The target was a transcriptional repressor from Pseudomonadota, or possibly one domain of it.

Target sequence: MTTCQHHRCQHQALQVAEQRCAEAKVRFTPQRKKVFSIIWQSHKALTASEIIAQMENKQPPITYRALQFLQQMGLVHHINSLNAYVGCPHALHSHTGHMLVCTKCHVVQELDPPTTLQTLTVAAKRHGFQPQQTTIETLGLCPQCA

Starting minibinder sequence: GLRQAAREYRARSRKFAREIREAYRSYRGRLAAGMSPEKARDAYLDEVDTAIAFFEYFLMMLSKRLQ

Predicted starting complex, target first:
Amino acid sequence: MTTCQHHRCQHQALQVAEQRCAEAKVRFTPQRKKVFSIIWQSHKALTASEIIAQMENKQPPITYRALQFLQQMGLVHHINSLNAYVGCPHALHSHTGHMLVCTKCHVVQELDPPTTLQTLTVAAKRHGFQPQQTTIETLGLCPQCA
Amino acid sequence: GLRQAAREYRARSRKFAREIREAYRSYRGRLAAGMSPEKARDAYLDEVDTAIAFFEYFLMMLSKRLQ
Repeated sequence: MTTCQHHRCQHQALQVAEQRCAEAKVRFTPQRKKVFSIIWQSHKALTASEIIAQMENKQPPITYRALQFLQQMGLVHHINSLNAYVGCPHALHSHTGHMLVCTKCHVVQELDPPTTLQTLTVAAKRHGFQPQQTTIETLGLCPQCA
Repeated sequence: GLRQAAREYRARSRKFAREIREAYRSYRGRLAAGMSPEKARDAYLDEVDTAIAFFEYFLMMLSKRLQ
């Protein structure tokens, strides 16, 4: 996450979003695009309140509905422990992800390569599961907050 | 309390129903006025999505108050 060039990642993420919406035959409305842009331009996970503050239309239902859409489309990731949203380039392409989350400053770093996720997938298959999505959140302190 | 929450829910549910009916009425009116079916459908879907957004937000806030 912090090592990604945000402009290139935002451009690539936007291309994925446009394609995914077109394939699903759902509209990628201006409000949805704005929320998407706010999240993907950010260096850290953003709460709904932080996103609302950056919207022209600050009515909370508009942002919450857009977040629901983006999350359902796999275009943003919700971090439950912070109740915050982040864009994760690796998770967009693999449907799997391992994220390190700083509980103090909310910086998010994506681990690469995801060997742990492969191990979990194998274990699930041994129990007869067909994994569709696996996400790991590791909560702690980044080097600057430790 | 519970009695007040039930009253608020019923009132908001009626508002949501009206919003959906108005969205459909507007959709039919746009078609009658010559708007393309695709544009009329998109406007209708936007209005419905907005109505849903506000009703879902109301339910979330109501649920938090009852905890």

Every structure and every effect on binding described here was computed, with outcomes resting on an interface score rather than an experiment.

## Round 1: D42E and A53L

The first round changed two residues on the binder's second helix. D42 had rested against the target's loop residue R27, and A53 against its P61 and R65. The variant was far inferior to the start by the score, and could not be placed reliably on the target. Leucine may have crowded a space suited to alanine, but either change could have been responsible.

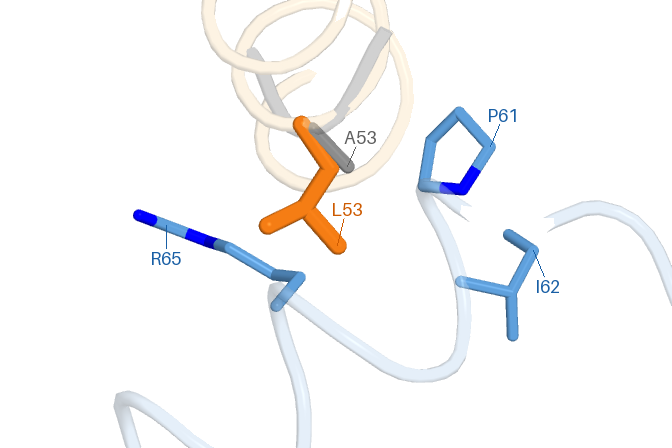
A53L, overlaid on the earlier pose, with target P61, I62 and R65; old side chains are gray, new ones orange and target residues blue. Here and below, any dashes link polar atoms that lie close in one sampled model; the text follows the consensus of the predictions, so the two can differ.

## Round 2: D49E and F54M

Binder D49 had formed salt bridges with target R32 and R65, while F54 lay against Q59, P61 and I62. By the score, the pair was far inferior to the running best, and its pose was uncertain. A longer acid might have misplaced the charge, or flexible methionine might have been a poor substitute for a flat ring.

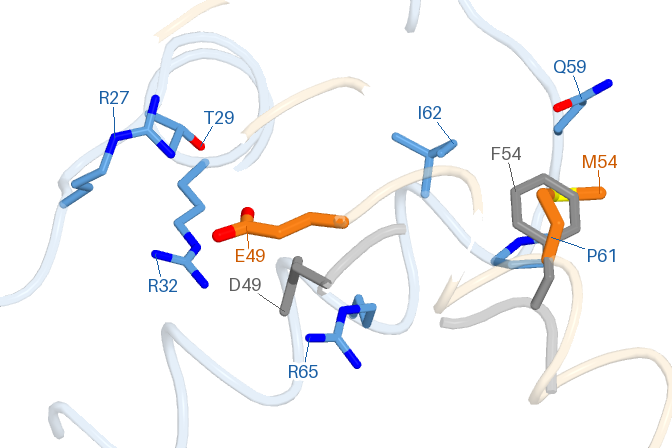
D49E and F54M with target R27, T29, R32, Q59, P61, I62 and R65.

## Round 3: D46A

This change removed the binder carboxylate that paired with the target's R27. The result was far inferior by the score. No dependable binding mode emerged, which suggested that this salt bridge helped anchor the helix.

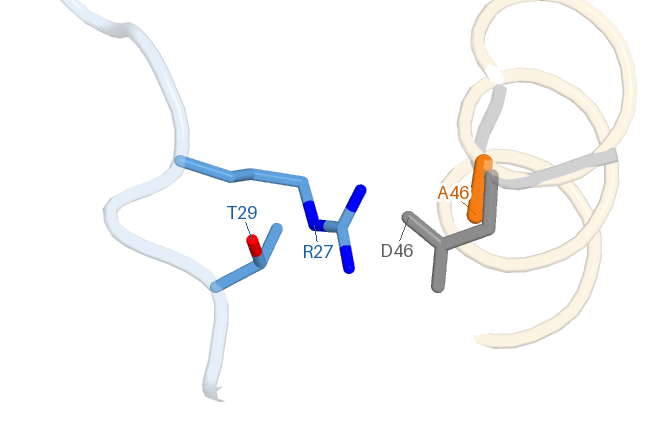
D46A, overlaid on the earlier pose, with target R27 and T29.

## Round 4: D42W

Tryptophan replaced binder D42, the aspartate lying against target R27. The score rated it far inferior to the running best. With no trustworthy pose to inspect, the cause could only be inferred: a large, neutral ring probably suited this spot less than a small acid did.

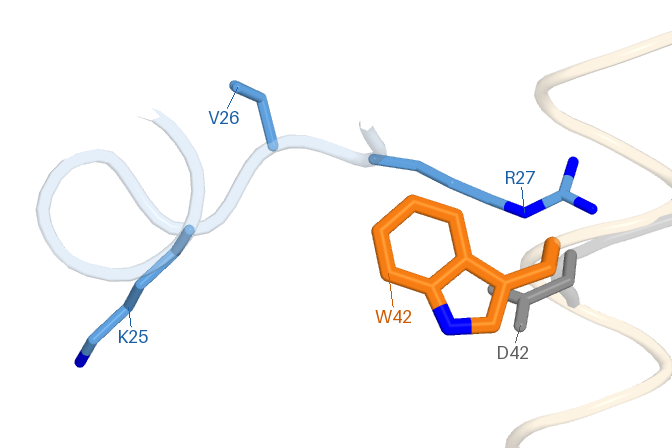
D42W with target K25, V26 and R27.

## Round 5: D42A

The same neighbor of target R27 next became alanine. This variant was inferior by the score, though less severely than the tryptophan. A42 only grazed R27, so aspartate probably supplied both useful contact and a favorable charge.

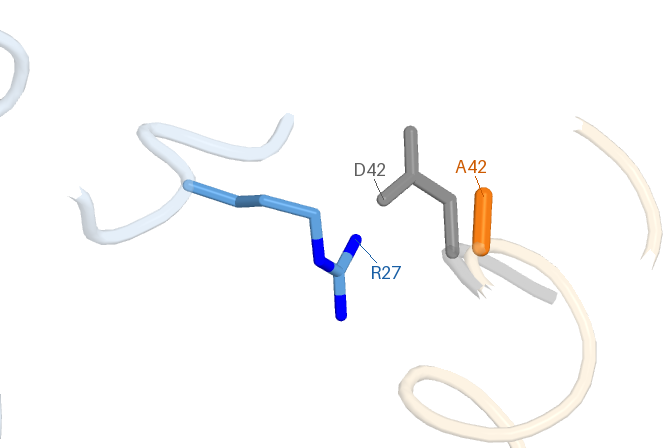
D42A with target R27.

## Round 6: I52Y and A53M

Both binder residues had leaned on the target's R65, and A53 also touched P61. Enlarging them together gave a design far inferior by the score, without a settled position on the target. Crowding was plausible, as with leucine at 53, although neither round tested that position alone.

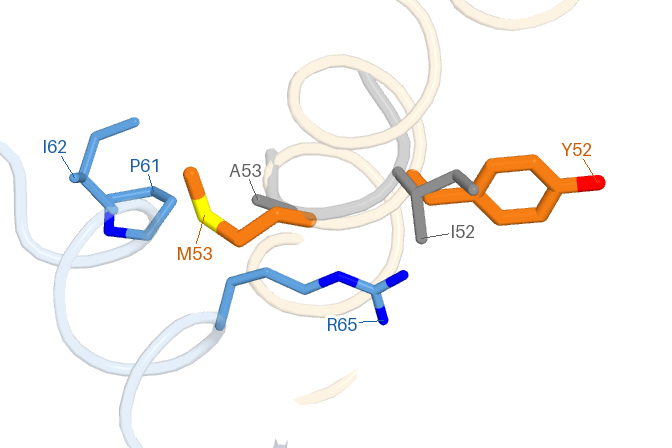
I52Y and A53M, overlaid on the earlier pose, with target P61, I62 and R65.

## Round 7: A6G and E56D

A6, on the binder's first helix, had no lasting contact with the target, whereas E56 formed a salt bridge with target R65. The combination was superior by the score and became the running best, with both changes carried forward.

G6 stayed out of the interface, and D56 kept the salt bridge. The shorter acid may have held its charge more steadily, but the contacts did not explain the gain, and neither change could be credited alone.

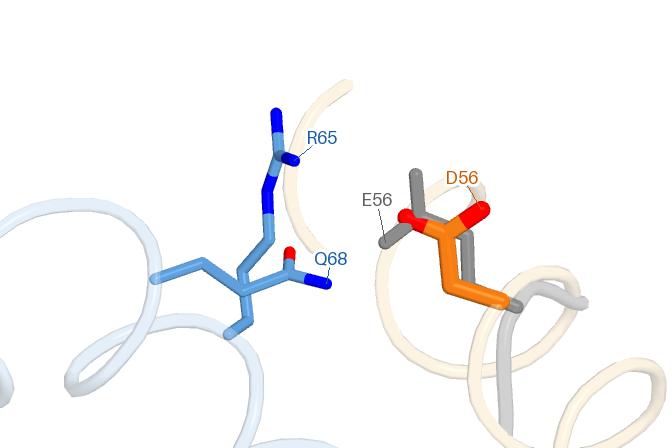
E56D with target R65 and Q68.

## Round 8: F54M and Y57W

These binder rings had covered adjoining parts of the target: F54 met Q59, P61 and I62, and Y57 met P60, P61 and Y64. Against the new running best, the variant was far inferior by the score. Its placement was unreliable. Aromatic faces often stack well on proline, and losing one ring while enlarging the other may have spoiled that fit.

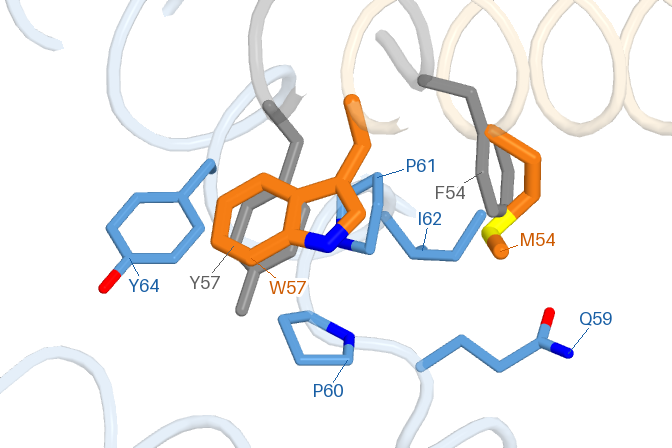
F54M and Y57W with target Q59, P60, P61, I62 and Y64.

## Round 9: D49N

Binder D49, the partner of target R32 and R65, became asparagine, which has nearly the same shape but no charge. By the score this was far inferior, and the complex could not be modelled with confidence. Because so little else differed, the negative charge was probably what mattered.

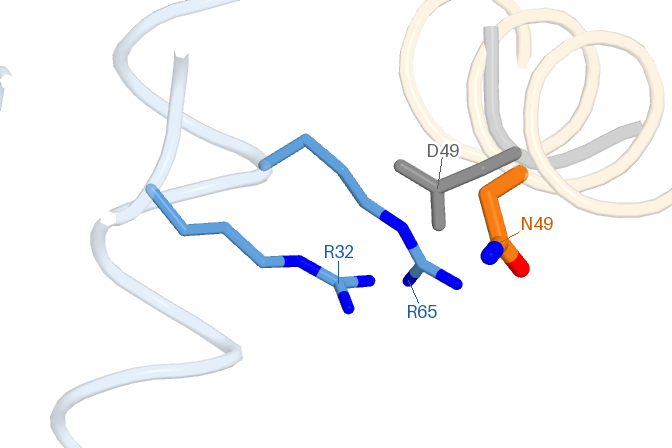
D49N, overlaid on the earlier pose, with target R32 and R65.

## Round 10: F54Y

This change added a hydroxyl to the binder ring that sat against target Q59, P61 and I62. It proved superior by the score and was kept in the running best. Y54 touched the same residues, so the contacts offered no clear explanation. Tyrosine may have preserved the fit against proline while offering a more polar edge to the surroundings.

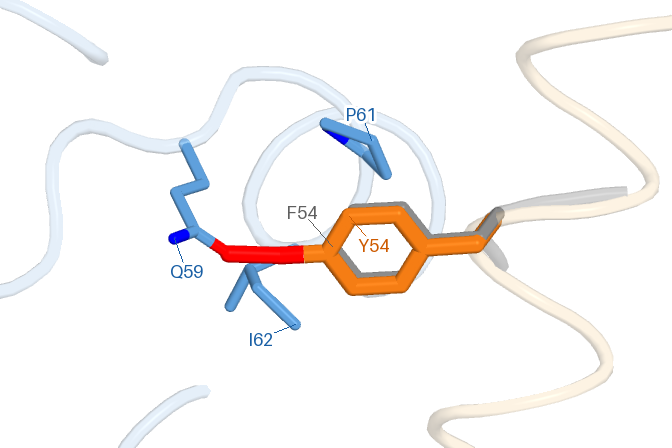
F54Y with target Q59, P61 and I62.

## Round 11: D49Q

Glutamine took the place of the binder aspartate that bridged target R32 and R65. The design came out far inferior by the score and lacked a credible pose. As with asparagine, an amide's ability to form hydrogen bonds apparently could not replace a charge between arginines.

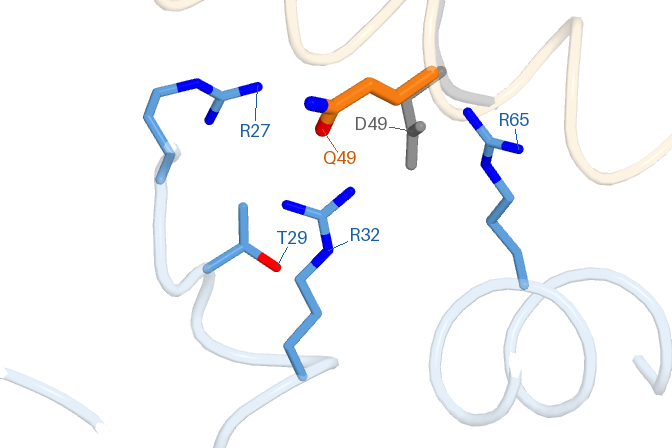
D49Q, overlaid on the earlier pose, with target R27, T29, R32 and R65.

## Round 12: D46F

Here binder D46, with its salt bridge to target R27, was exchanged for phenylalanine. The score judged the variant far inferior to the running best, and its binding mode was unresolved. Although rings can stack on arginine, small and large nonpolar residues had now both fared badly here, pointing to a need for the acid.

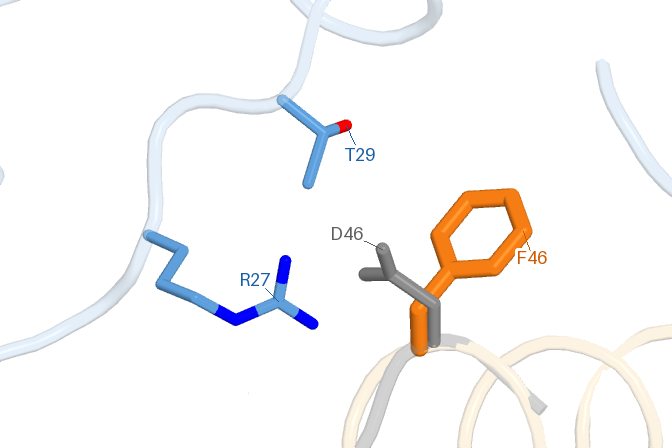
D46F, overlaid on the earlier pose, with target R27 and T29.

## Round 13: L45E

Binder L45 had only brushed the target's R27. Replacing it with glutamate was superior by the score, and this variant became the running best.

E45 formed a salt bridge with R27, and a hydrogen bond involving the backbone appeared between binder D42 and that arginine. Positions 42, 45 and 46 lay within about one helical turn, so the change probably completed an acidic cradle around the target's positive charge.

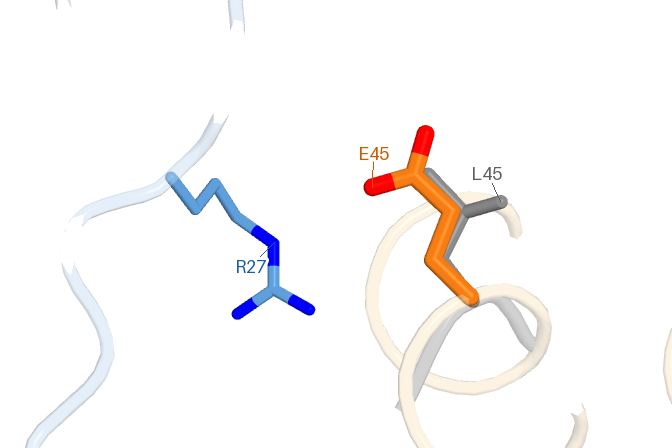
L45E with target R27.

## Round 14: I52V and M60E

Binder I52 had lain against target R65, and M60 against target Y64. Together, the changes were far inferior by the score. V52 still reached R65, and binder Y54 regained a contact with target Q59, but E60 had no persistent partner. Losing the nonpolar contact with Y64 was the likelier cause, though valine could have contributed.

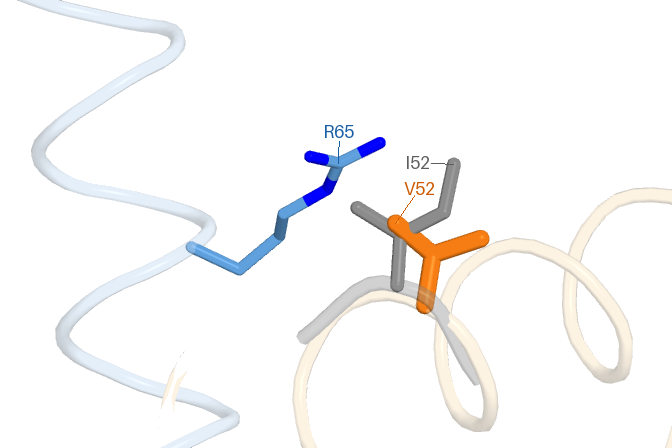
I52V with target R65.

## Round 15: M60G

This time only binder M60 changed, losing the side chain that covered target Y64. The outcome was far inferior by the score. G60 made no sustained contact with the target, which supported a role for methionine against the tyrosine ring. Glycine may also have loosened the helix.

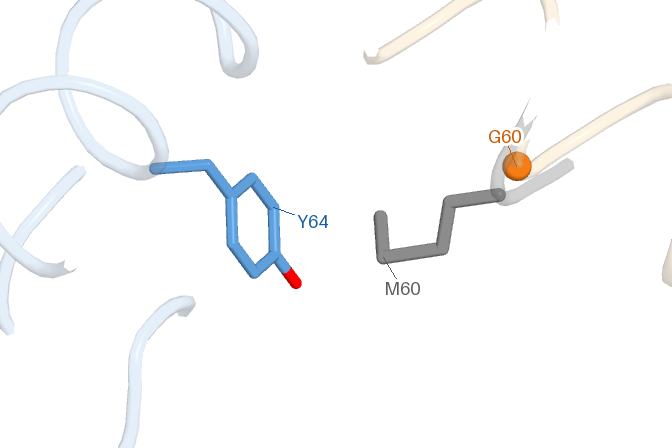
M60G with target Y64.

## Round 16: D46G and D49N

Binder D46 had paired with target R27, and D49 with R32 and R65. Removing both charges left a design far inferior by the score, with no convincing placement. That agreed with the earlier single changes, since D49N alone had been enough to unsettle the predicted complex.

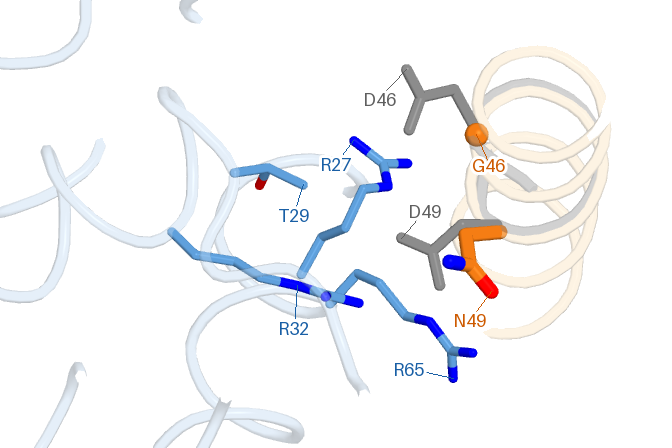
D46G and D49N, overlaid on the earlier pose, with target R27, T29, R32 and R65.

## Round 17: Y54G

In the running best, binder Y54 rested mainly on target P61. Glycine in its place was far inferior by the score, and the pose became doubtful. The ring probably provided an important surface against the proline, although glycine's poor fit in helices could have added to the loss.

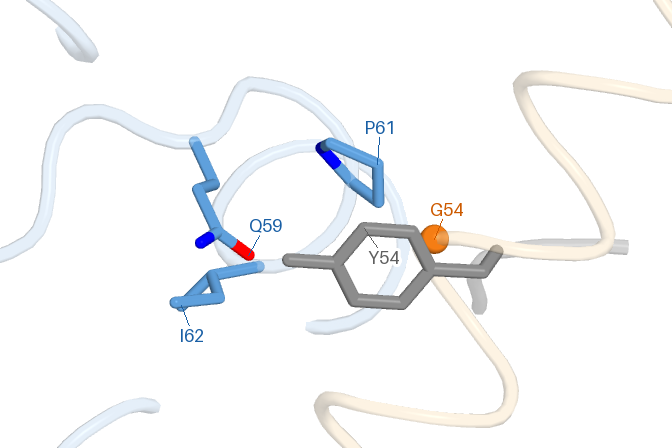
Y54G with target Q59, P61 and I62.

## Round 18: I52E and Y54L

Binder I52, beside target R65, became glutamate, while Y54, against target P61, became leucine. By the score, this was far inferior to the running best, and no reliable complex resulted. The changes could not be separated, but every variant without an aromatic ring at 54 had fared poorly, and another acid near R65 did not rescue this one.

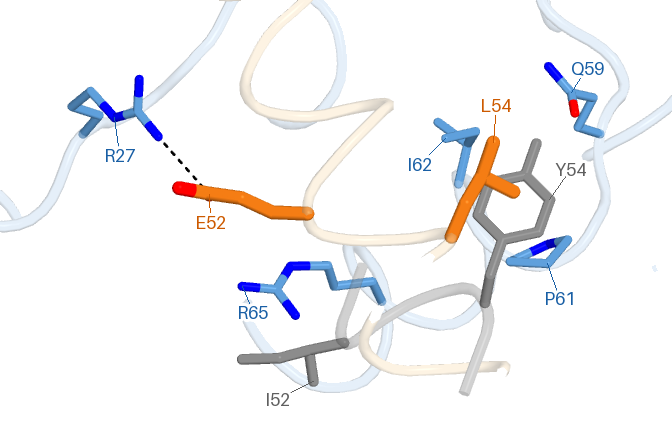
I52E and Y54L with target R27, Q59, P61, I62 and R65.

## The overall best design

The best design came from round 13 and carried A6G, L45E, F54Y and E56D. It was far superior to the start by the score, and its interface was predicted with confidence.

Final sequence: GLRQAGREYRARSRKFAREIREAYRSYRGRLAAGMSPEKARDAYEDEVDTAIAYFDYFLMMLSKRLQ

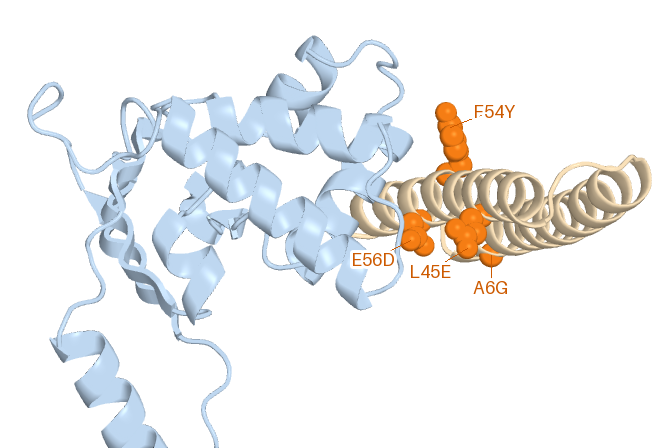
The final complex, with the target pale blue, the binder pale orange and side chains that differ from the start as orange spheres.

## What the target wanted

The predictions favored a helix that offered acids to the target's arginines and close-fitting side chains to its prolines and tyrosine. Binder D42, E45 and D46 all formed salt bridges with target R27 in the final model. D49 bridged target R32 and R65, and D56 also paired with R65. The evidence for negative charge was strongest at 45, 46 and 49, while the preference for aspartate over glutamate at 56 was never isolated.

Farther along the binder, the predictions favored an aromatic ring at 54 against target P61, with tyrosine ahead of phenylalanine, and a nonpolar side chain such as methionine at 60 against target Y64. Binder I52 lay against R65, the small A53 against P61 and R65, and Y57 against P60, P61 and Y64. These three were best left unchanged, though they were only tested in paired changes.

The computed results argued against neutralizing binder positions 42, 46 or 49, removing the ring at 54, or stripping away the side chain at 60. More tentatively, they discouraged added bulk at 53 and a charge at 60.